Interviewer: A methionine juts from a strand at this site, between the binder's first strand and first helix. The target is a GGDEF domain-containing protein from Anaerostipes: MSEYDRIIIGEQYQKIAEINKELNQQVIRDRLTGLFNRSYLETSLKEQFQTVQEKLGNIACMMIDIDYFKQYNDRFGHISGDQCLRTFAGFLEKEVQNRSGSLIRYGGEEFLVFLFGQGAEEAEETV

The starting minibinder is: MDLGVILVPKKSNVRTAEEVLDFLLRLFPDRIKRIEIVLSDITEEERREIAERKREFLRRRGYEVEVSLVRVYDPGGEKDIIIIRLRRLPQ

This is the structural model for those sequences.
Amino acid sequence: MSEYDRIIIGEQYQKIAEINKELNQQVIRDRLTGLFNRSYLETSLKEQFQTVQEKLGNIACMMIDIDYFKQYNDRFGHISGDQCLRTFAGFLEKEVQNRSGSLIRYGGEEFLVFLFGQGAEEAEETV
Amino acid sequence: MDLGVILVPKKSNVRTAEEVLDFLLRLFPDRIKRIEIVLSDITEEERREIAERKREFLRRRGYEVEVSLVRVYDPGGEKDIIIIRLRRLPQ
């Protein structure tokens, strides 16, 4: 096998890996908010937990929903509701900045905040 | 190494809490030894009902469980905690 053949195979592999990365992002991200979606739990989050498994200690999960979101949509329309969801997601990202964790839009107005290790212990004391 | 899980649900998303717990138990079937459920603004009757439902949820999945009910007072207010110690039974 020539040096040229190895270069060509390497370039094709890198291209396939890039395409797979882009497709995975479309599968695990919520289009509206940019947060992880429900499918993320069964795929990439598993790897994250296993990576820090020996030092993990605790896992905290906060389950958050937006009060009266259905009523808000009924009164103000879905465009306003979508902006409300984006704004709330931005608030959550700001609140967990600098902590070890993951943010997930689990349902229409339901969000999960996973915190690990030191972040999990701090969440328990704050809540 | 043993793993602790802390769940902080609201009354409105108890079903979501069970789905998350089921997911974690599938990932770590033998390593989760303690579950803490932190609740606010519930009655003593509601706390007992939640504790019993979680006991059955875990027993159906093959765990032996011990449940303790603890109330903690801190600057954020009164919190009701259901502490569950669990061990997976042999099949």

How do they meet?

Designer: The binder's first strand pairs with target residues I59 to M63, that methionine, while its helix covers target F49 and F114. Every structure and binding effect here is computed, not measured.

Interviewer: What do the binder mutations N13H and D41R do?

Designer: Predicted affinity rises, making this mutant the current lead. Loop residue 13 trades a hydrogen bond to the target's M63 backbone for a ring resting against that residue. R41 makes no lasting contact, so the histidine is the likelier contributor.

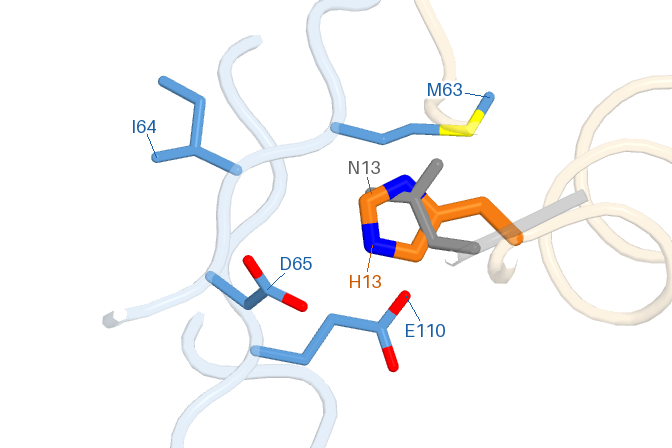
N13H near target M63, D65 and E110, with the old side chain gray, the new one orange and target residues blue. Dashes in these pictures mark polar contacts in a single prediction; the text counts only contacts that most of the models share.

Interviewer: And M1F, L27Q and K79Y?

Designer: Predicted affinity falls. On the helix, L27 lay against target K46 and F49, whereas polar glutamine only grazes K46. Y79 loses lysine's hydrogen bond to the target's V127 backbone, and F1 adds little. Either loss could matter.

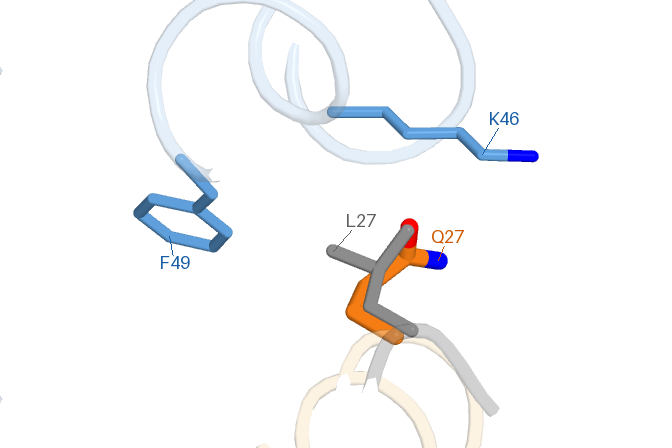
L27Q beside target K46 and F49.

Interviewer: What about L7I, T16Y and E36R?

Designer: Predicted affinity falls sharply. R36 turns a repulsion with target E124 into a salt bridge, but I7 loses contact with target M63, and Y16 gives up threonine's hydrogen bond to target E110 and contact with Y106. Those losses apparently outweigh the better charge pairing.

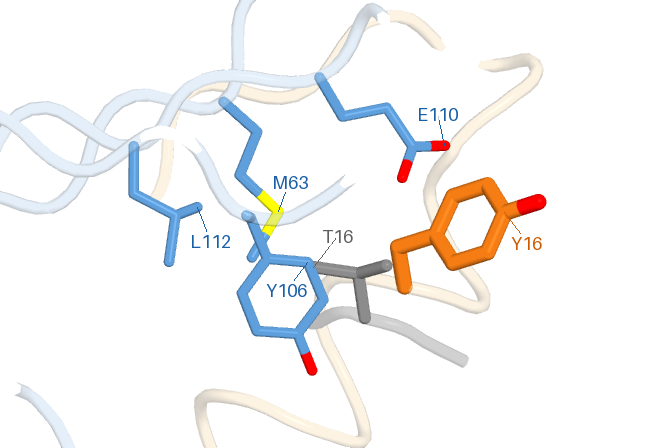
T16Y among target M63, Y106, E110 and L112.

Interviewer: Suppose we combine V8S, V20N and K79W.

Designer: There is a steep fall in predicted affinity, and no reliable bound structure emerges. V8 lay against target M62 and V127, and V20 against C61, M63 and F114. Polar asparagine in that greasy patch is a plausible cause, but isn't isolated.

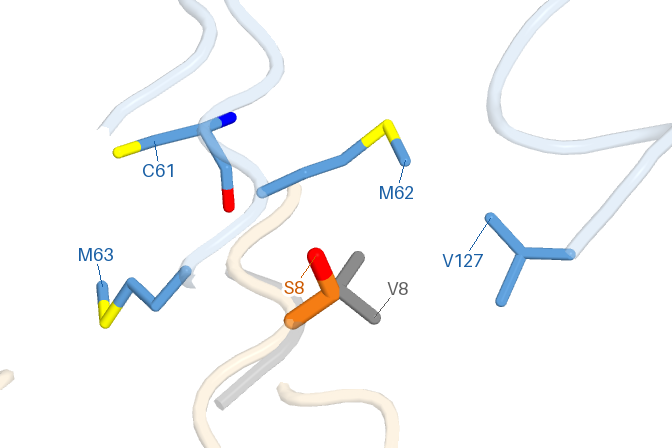
V8S laid onto the earlier design's pose, near target C61, M62, M63 and V127.

Interviewer: How about G4K, I6T and S12R?

Designer: Predicted affinity rises, and this becomes the current lead. On the strand, K4 forms a salt bridge with target E124 and T6 hydrogen-bonds to it, both keeping the backbone pairing. In the loop, R12 bridges to target D65 and D67, where serine only brushed D65. All plausibly help by complementing acidic side chains.

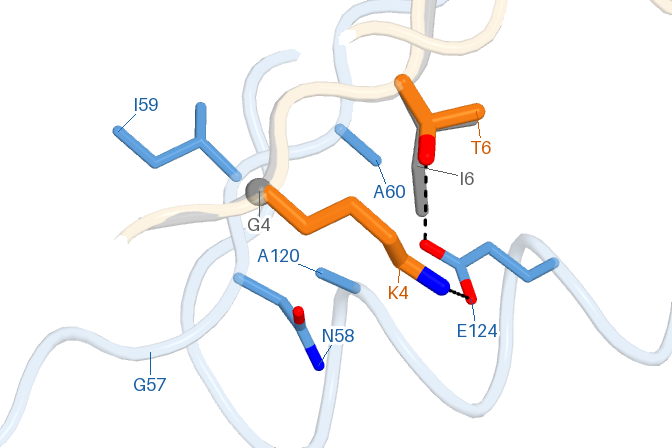
I6T and G4K with target G57, N58, I59, A60 and E124.

Interviewer: What comes of P9M, S40R and G76S?

Designer: A rise in predicted affinity makes this the current lead. Proline hardly reached target M63, while flexible, nonpolar M9 settles against it. R40 only skims target V127 and S76 makes no lasting contact, so I suspect the methionine.

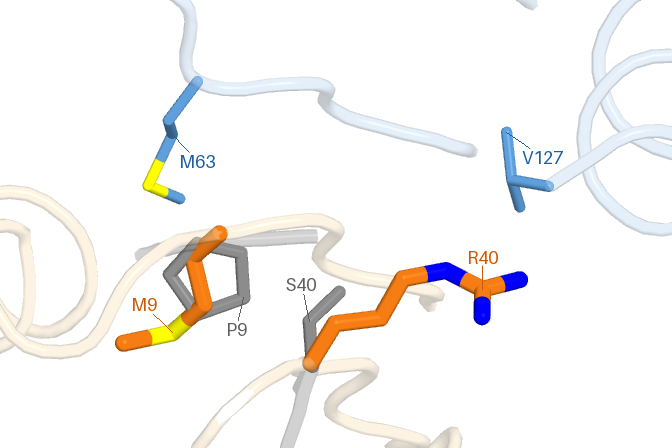
P9M and S40R with target M63 and V127.

Interviewer: And A17G with L27F, both on the helix?

Designer: Predicted affinity holds steady, so the current lead stays. Glycine loses most of alanine's contact with target M63. F27 still covers target K46 and F49, though not Q50, suggesting another hydrophobic residue can serve there.

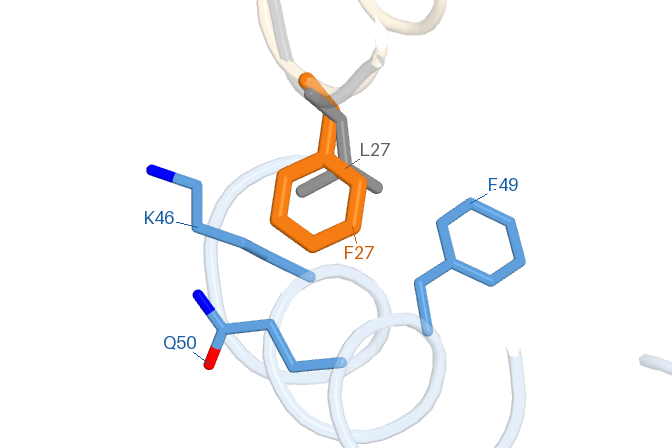
L27F beside target K46, F49 and Q50.

Interviewer: What of L7F, T16M and V20L?

Designer: Here predicted affinity falls. F7 adds contact with target C61, and M16 and L20 reach target L112. But M16 cannot keep threonine's hydrogen bond to target E110, and the larger side chains may crowd one another.

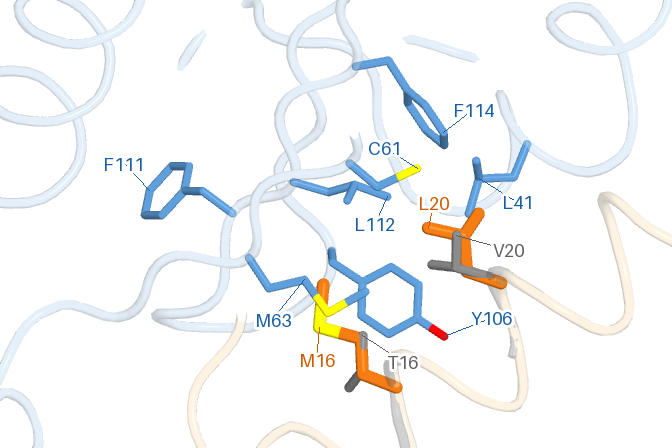
V20L and T16M among target C61, M63, Y106, L112 and F114.

Interviewer: Take M1A, V5A and R12I.

Designer: Predicted affinity falls. Uncharged I12 forfeits the salt bridges to target D65 and D67, probably the main cost. A1 also leaves target K55, while position 5 scarcely meets the target either way.

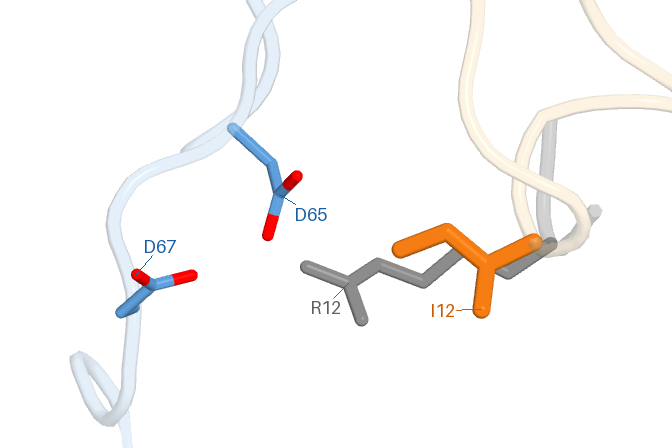
R12I beside target D65 and D67.

Interviewer: What happens with H13M, A17G and R31M?

Designer: The mutant's predicted affinity falls. M13 touches more of the target but loses the hydrogen bond to D65, and M31 loses those to the target backbone at Q53 and L56. A17G was tolerated earlier, which points toward these polar losses.

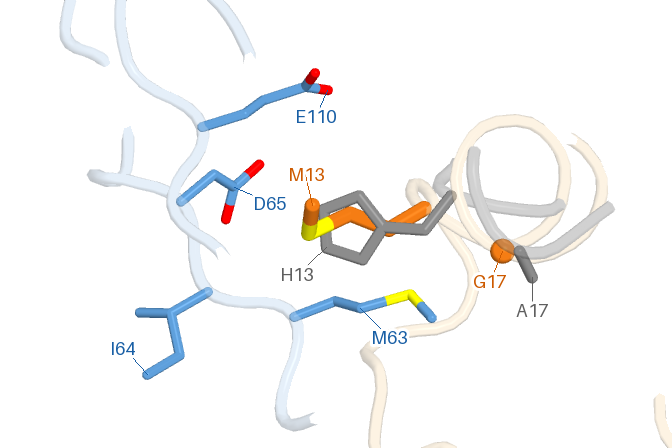
H13M and A17G near target M63, I64, D65 and E110.

Interviewer: And H13N, F23Q and F28Y?

Designer: Predicted affinity is essentially unchanged. N13 hydrogen-bonds to target D65 and E110, so histidine seems dispensable here. Q23 leaves target F49 but lies against L41 and E42, and Y28 keeps an aromatic ring on F49.

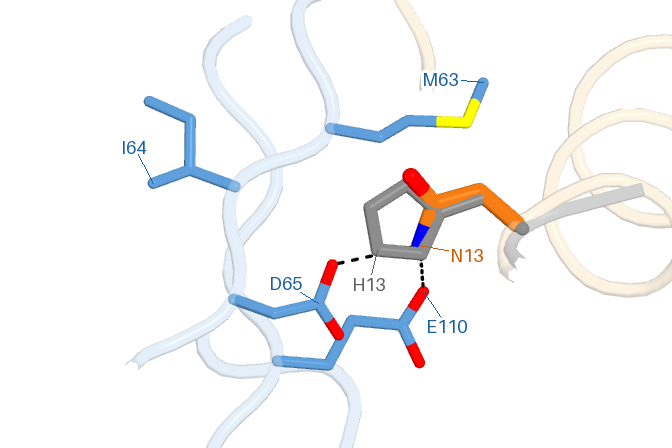
H13N near target M63, D65 and E110.

Interviewer: How do F28M and K79L fare?

Designer: They bring a fall in predicted affinity. F28, just past the helix, sat against target F49 and Q53, which methionine merely brushes. L79 still touches target V127 but cannot hydrogen-bond to its backbone. Either could be responsible.

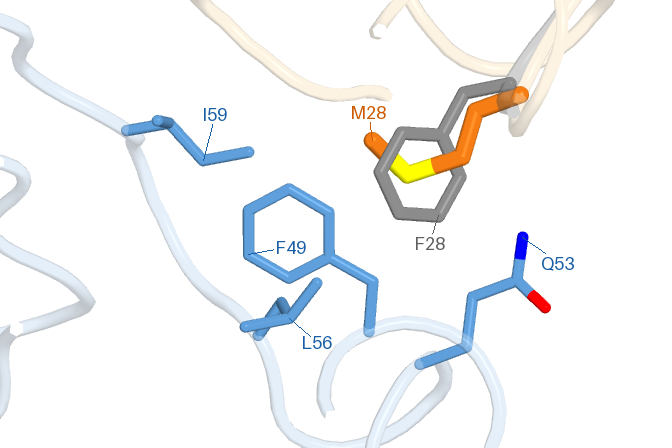
F28M among target F49, Q53, L56 and I59.

Interviewer: What about M1S, D2P and V8G?

Designer: Predicted affinity stays about level. S1 leaves target K55, and position 2 had little contact to lose. G8 gives up target M62 but keeps its backbone hydrogen bonds to C61 and M63, which seem to matter more than the side chain.

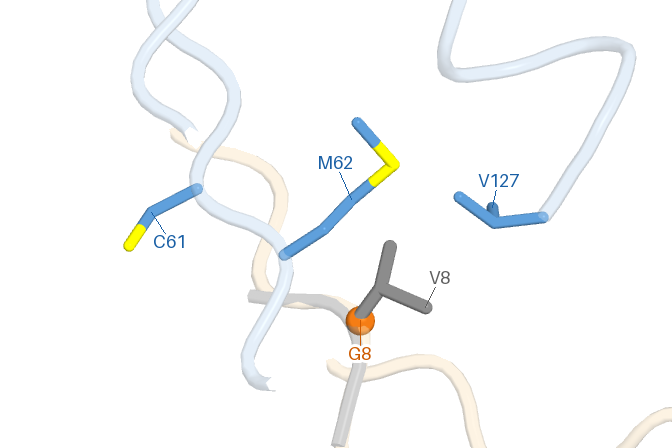
V8G near target C61, M62 and V127.

Interviewer: And K4L, A17E and L24M?

Designer: Predicted affinity falls. L4 keeps the strand pairing but loses the salt bridge to target E124. E17 puts a charge against nonpolar target M63, which may also cost, while M24 retains contact with target F49.

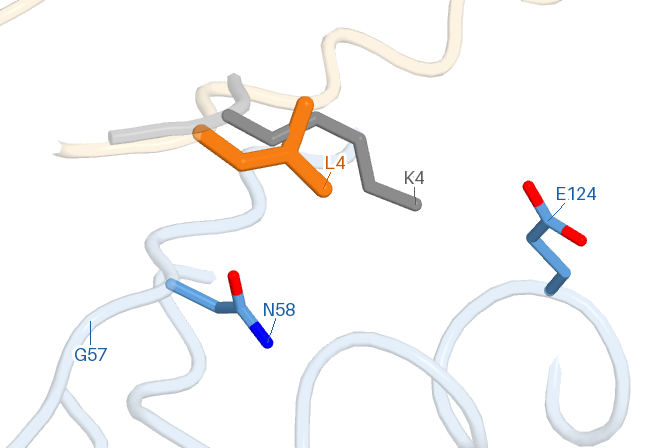
K4L with target G57, N58 and E124.

Interviewer: What do M1T, L3R and K79E do?

Designer: With these, predicted affinity falls. L3 nestled against target L56, G57 and I59, and arginine swaps that nonpolar fit for hydrogen bonds to the target backbone. T1 leaves target K55, and E79 loses the hydrogen bond to target V127. The blame can't be apportioned.

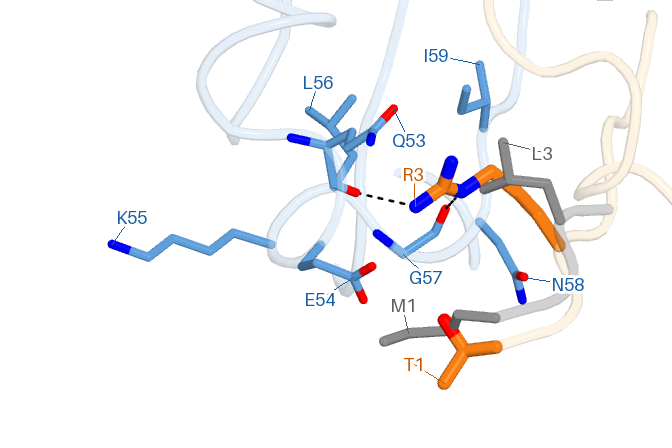
L3R and M1T near target Q53, K55, L56, G57 and I59.

Interviewer: Consider K10R, F23L and R31K.

Designer: Predicted affinity hardly moves. R10 preserves the salt bridges to target D65 and D67. L23 shifts from target F49 toward E42, and K31 loses its hold on the target backbone, so neither F23 nor R31 looks essential.

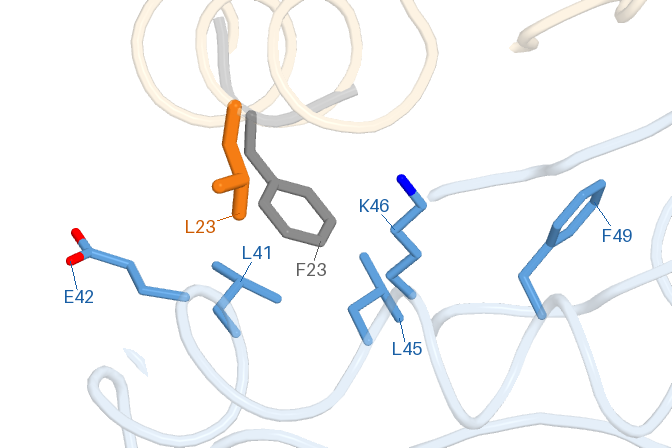
F23L among target L41, E42, L45, K46 and F49.

Interviewer: How about T6I, R12K and V20L?

Designer: Predicted affinity falls. I6 loses the hydrogen bond to target E124, and K12 bridges to target D65 but no longer D67. L20 trades target C61 for L41 and L112. The thinner polar network may explain it, though leucine's bulk could too.

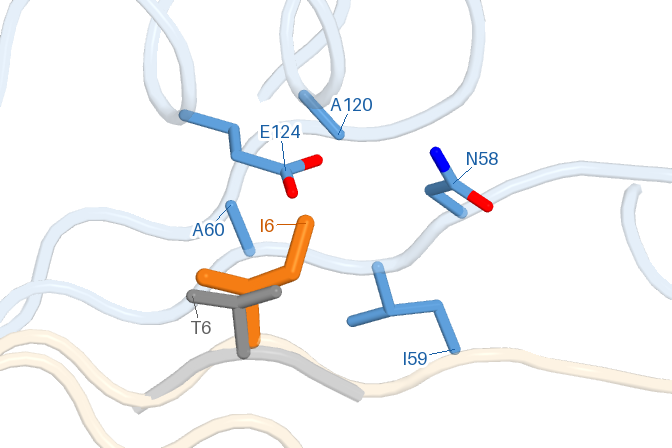
T6I near target I59, A60 and E124.

Interviewer: And L7A, V8E and R40H?

Designer: The fall in predicted affinity is large. A7 is too short to reach target M63. E8 keeps the backbone pairing but puts a charge beside nonpolar target V127, plausibly worse than having no side chain. H40 loses only a glancing contact.

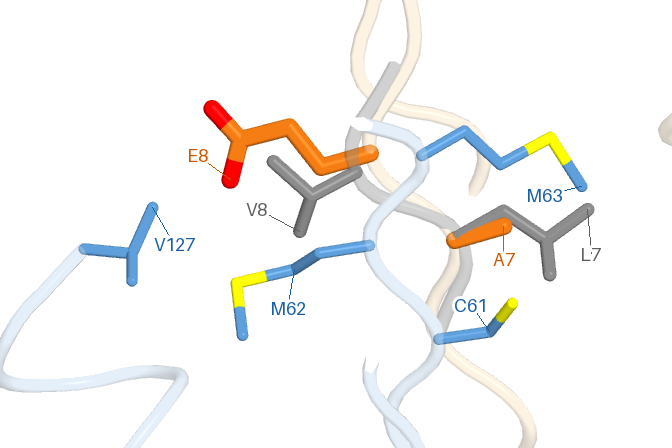
V8E and L7A with target C61, M62, M63 and V127.

Interviewer: Which design comes out best overall?

Designer: The one carrying G4K, I6T, P9M, S12R, N13H, S40R, D41R and G76S. Its predicted affinity is far above the start's, and its modelled interface is confident: MDLKVTLVMKKRHVRTAEEVLDFLLRLFPDRIKRIEIVLRRITEEERREIAERKREFLRRRGYEVEVSLVRVYDPSGEKDIIIIRLRRLPQ

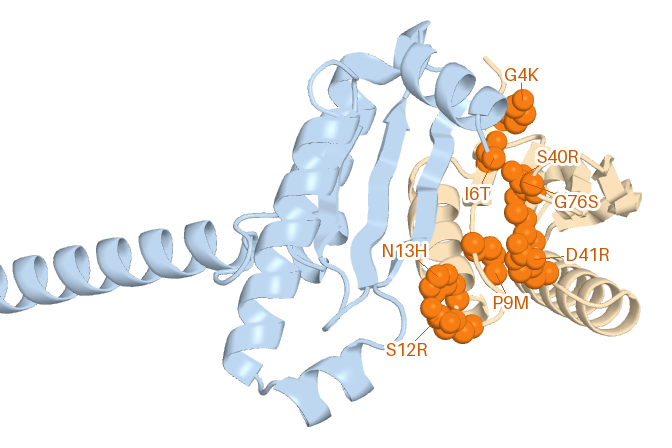
The final complex, target pale blue and binder pale orange, with side chains that differ from the start as orange spheres.

Interviewer: So what does this target want?

Designer: The predictions favor a binder strand paired along target G57 to M63, with nonpolar side chains around M63: L7, M9 and a compact V20. Target F49 suits a hydrophobic residue at binder position 27 and an aromatic one at 28.

Around that core, they favor partners for the target's acids: K4 and T6 for E124, a positive residue at 10 and arginine at 12 for D65 and D67, histidine or asparagine at 13 for D65, and T16 for E110. Binder positions 1, 23 and 31 look more forgiving.

Avoid stripping those polar partners, enlarging 16 or 20, or putting charge at 8 or 17. Every mutant replacing L7 or K79 also falls in predicted affinity. Since mutations always come in groups, each single-position preference remains an inference.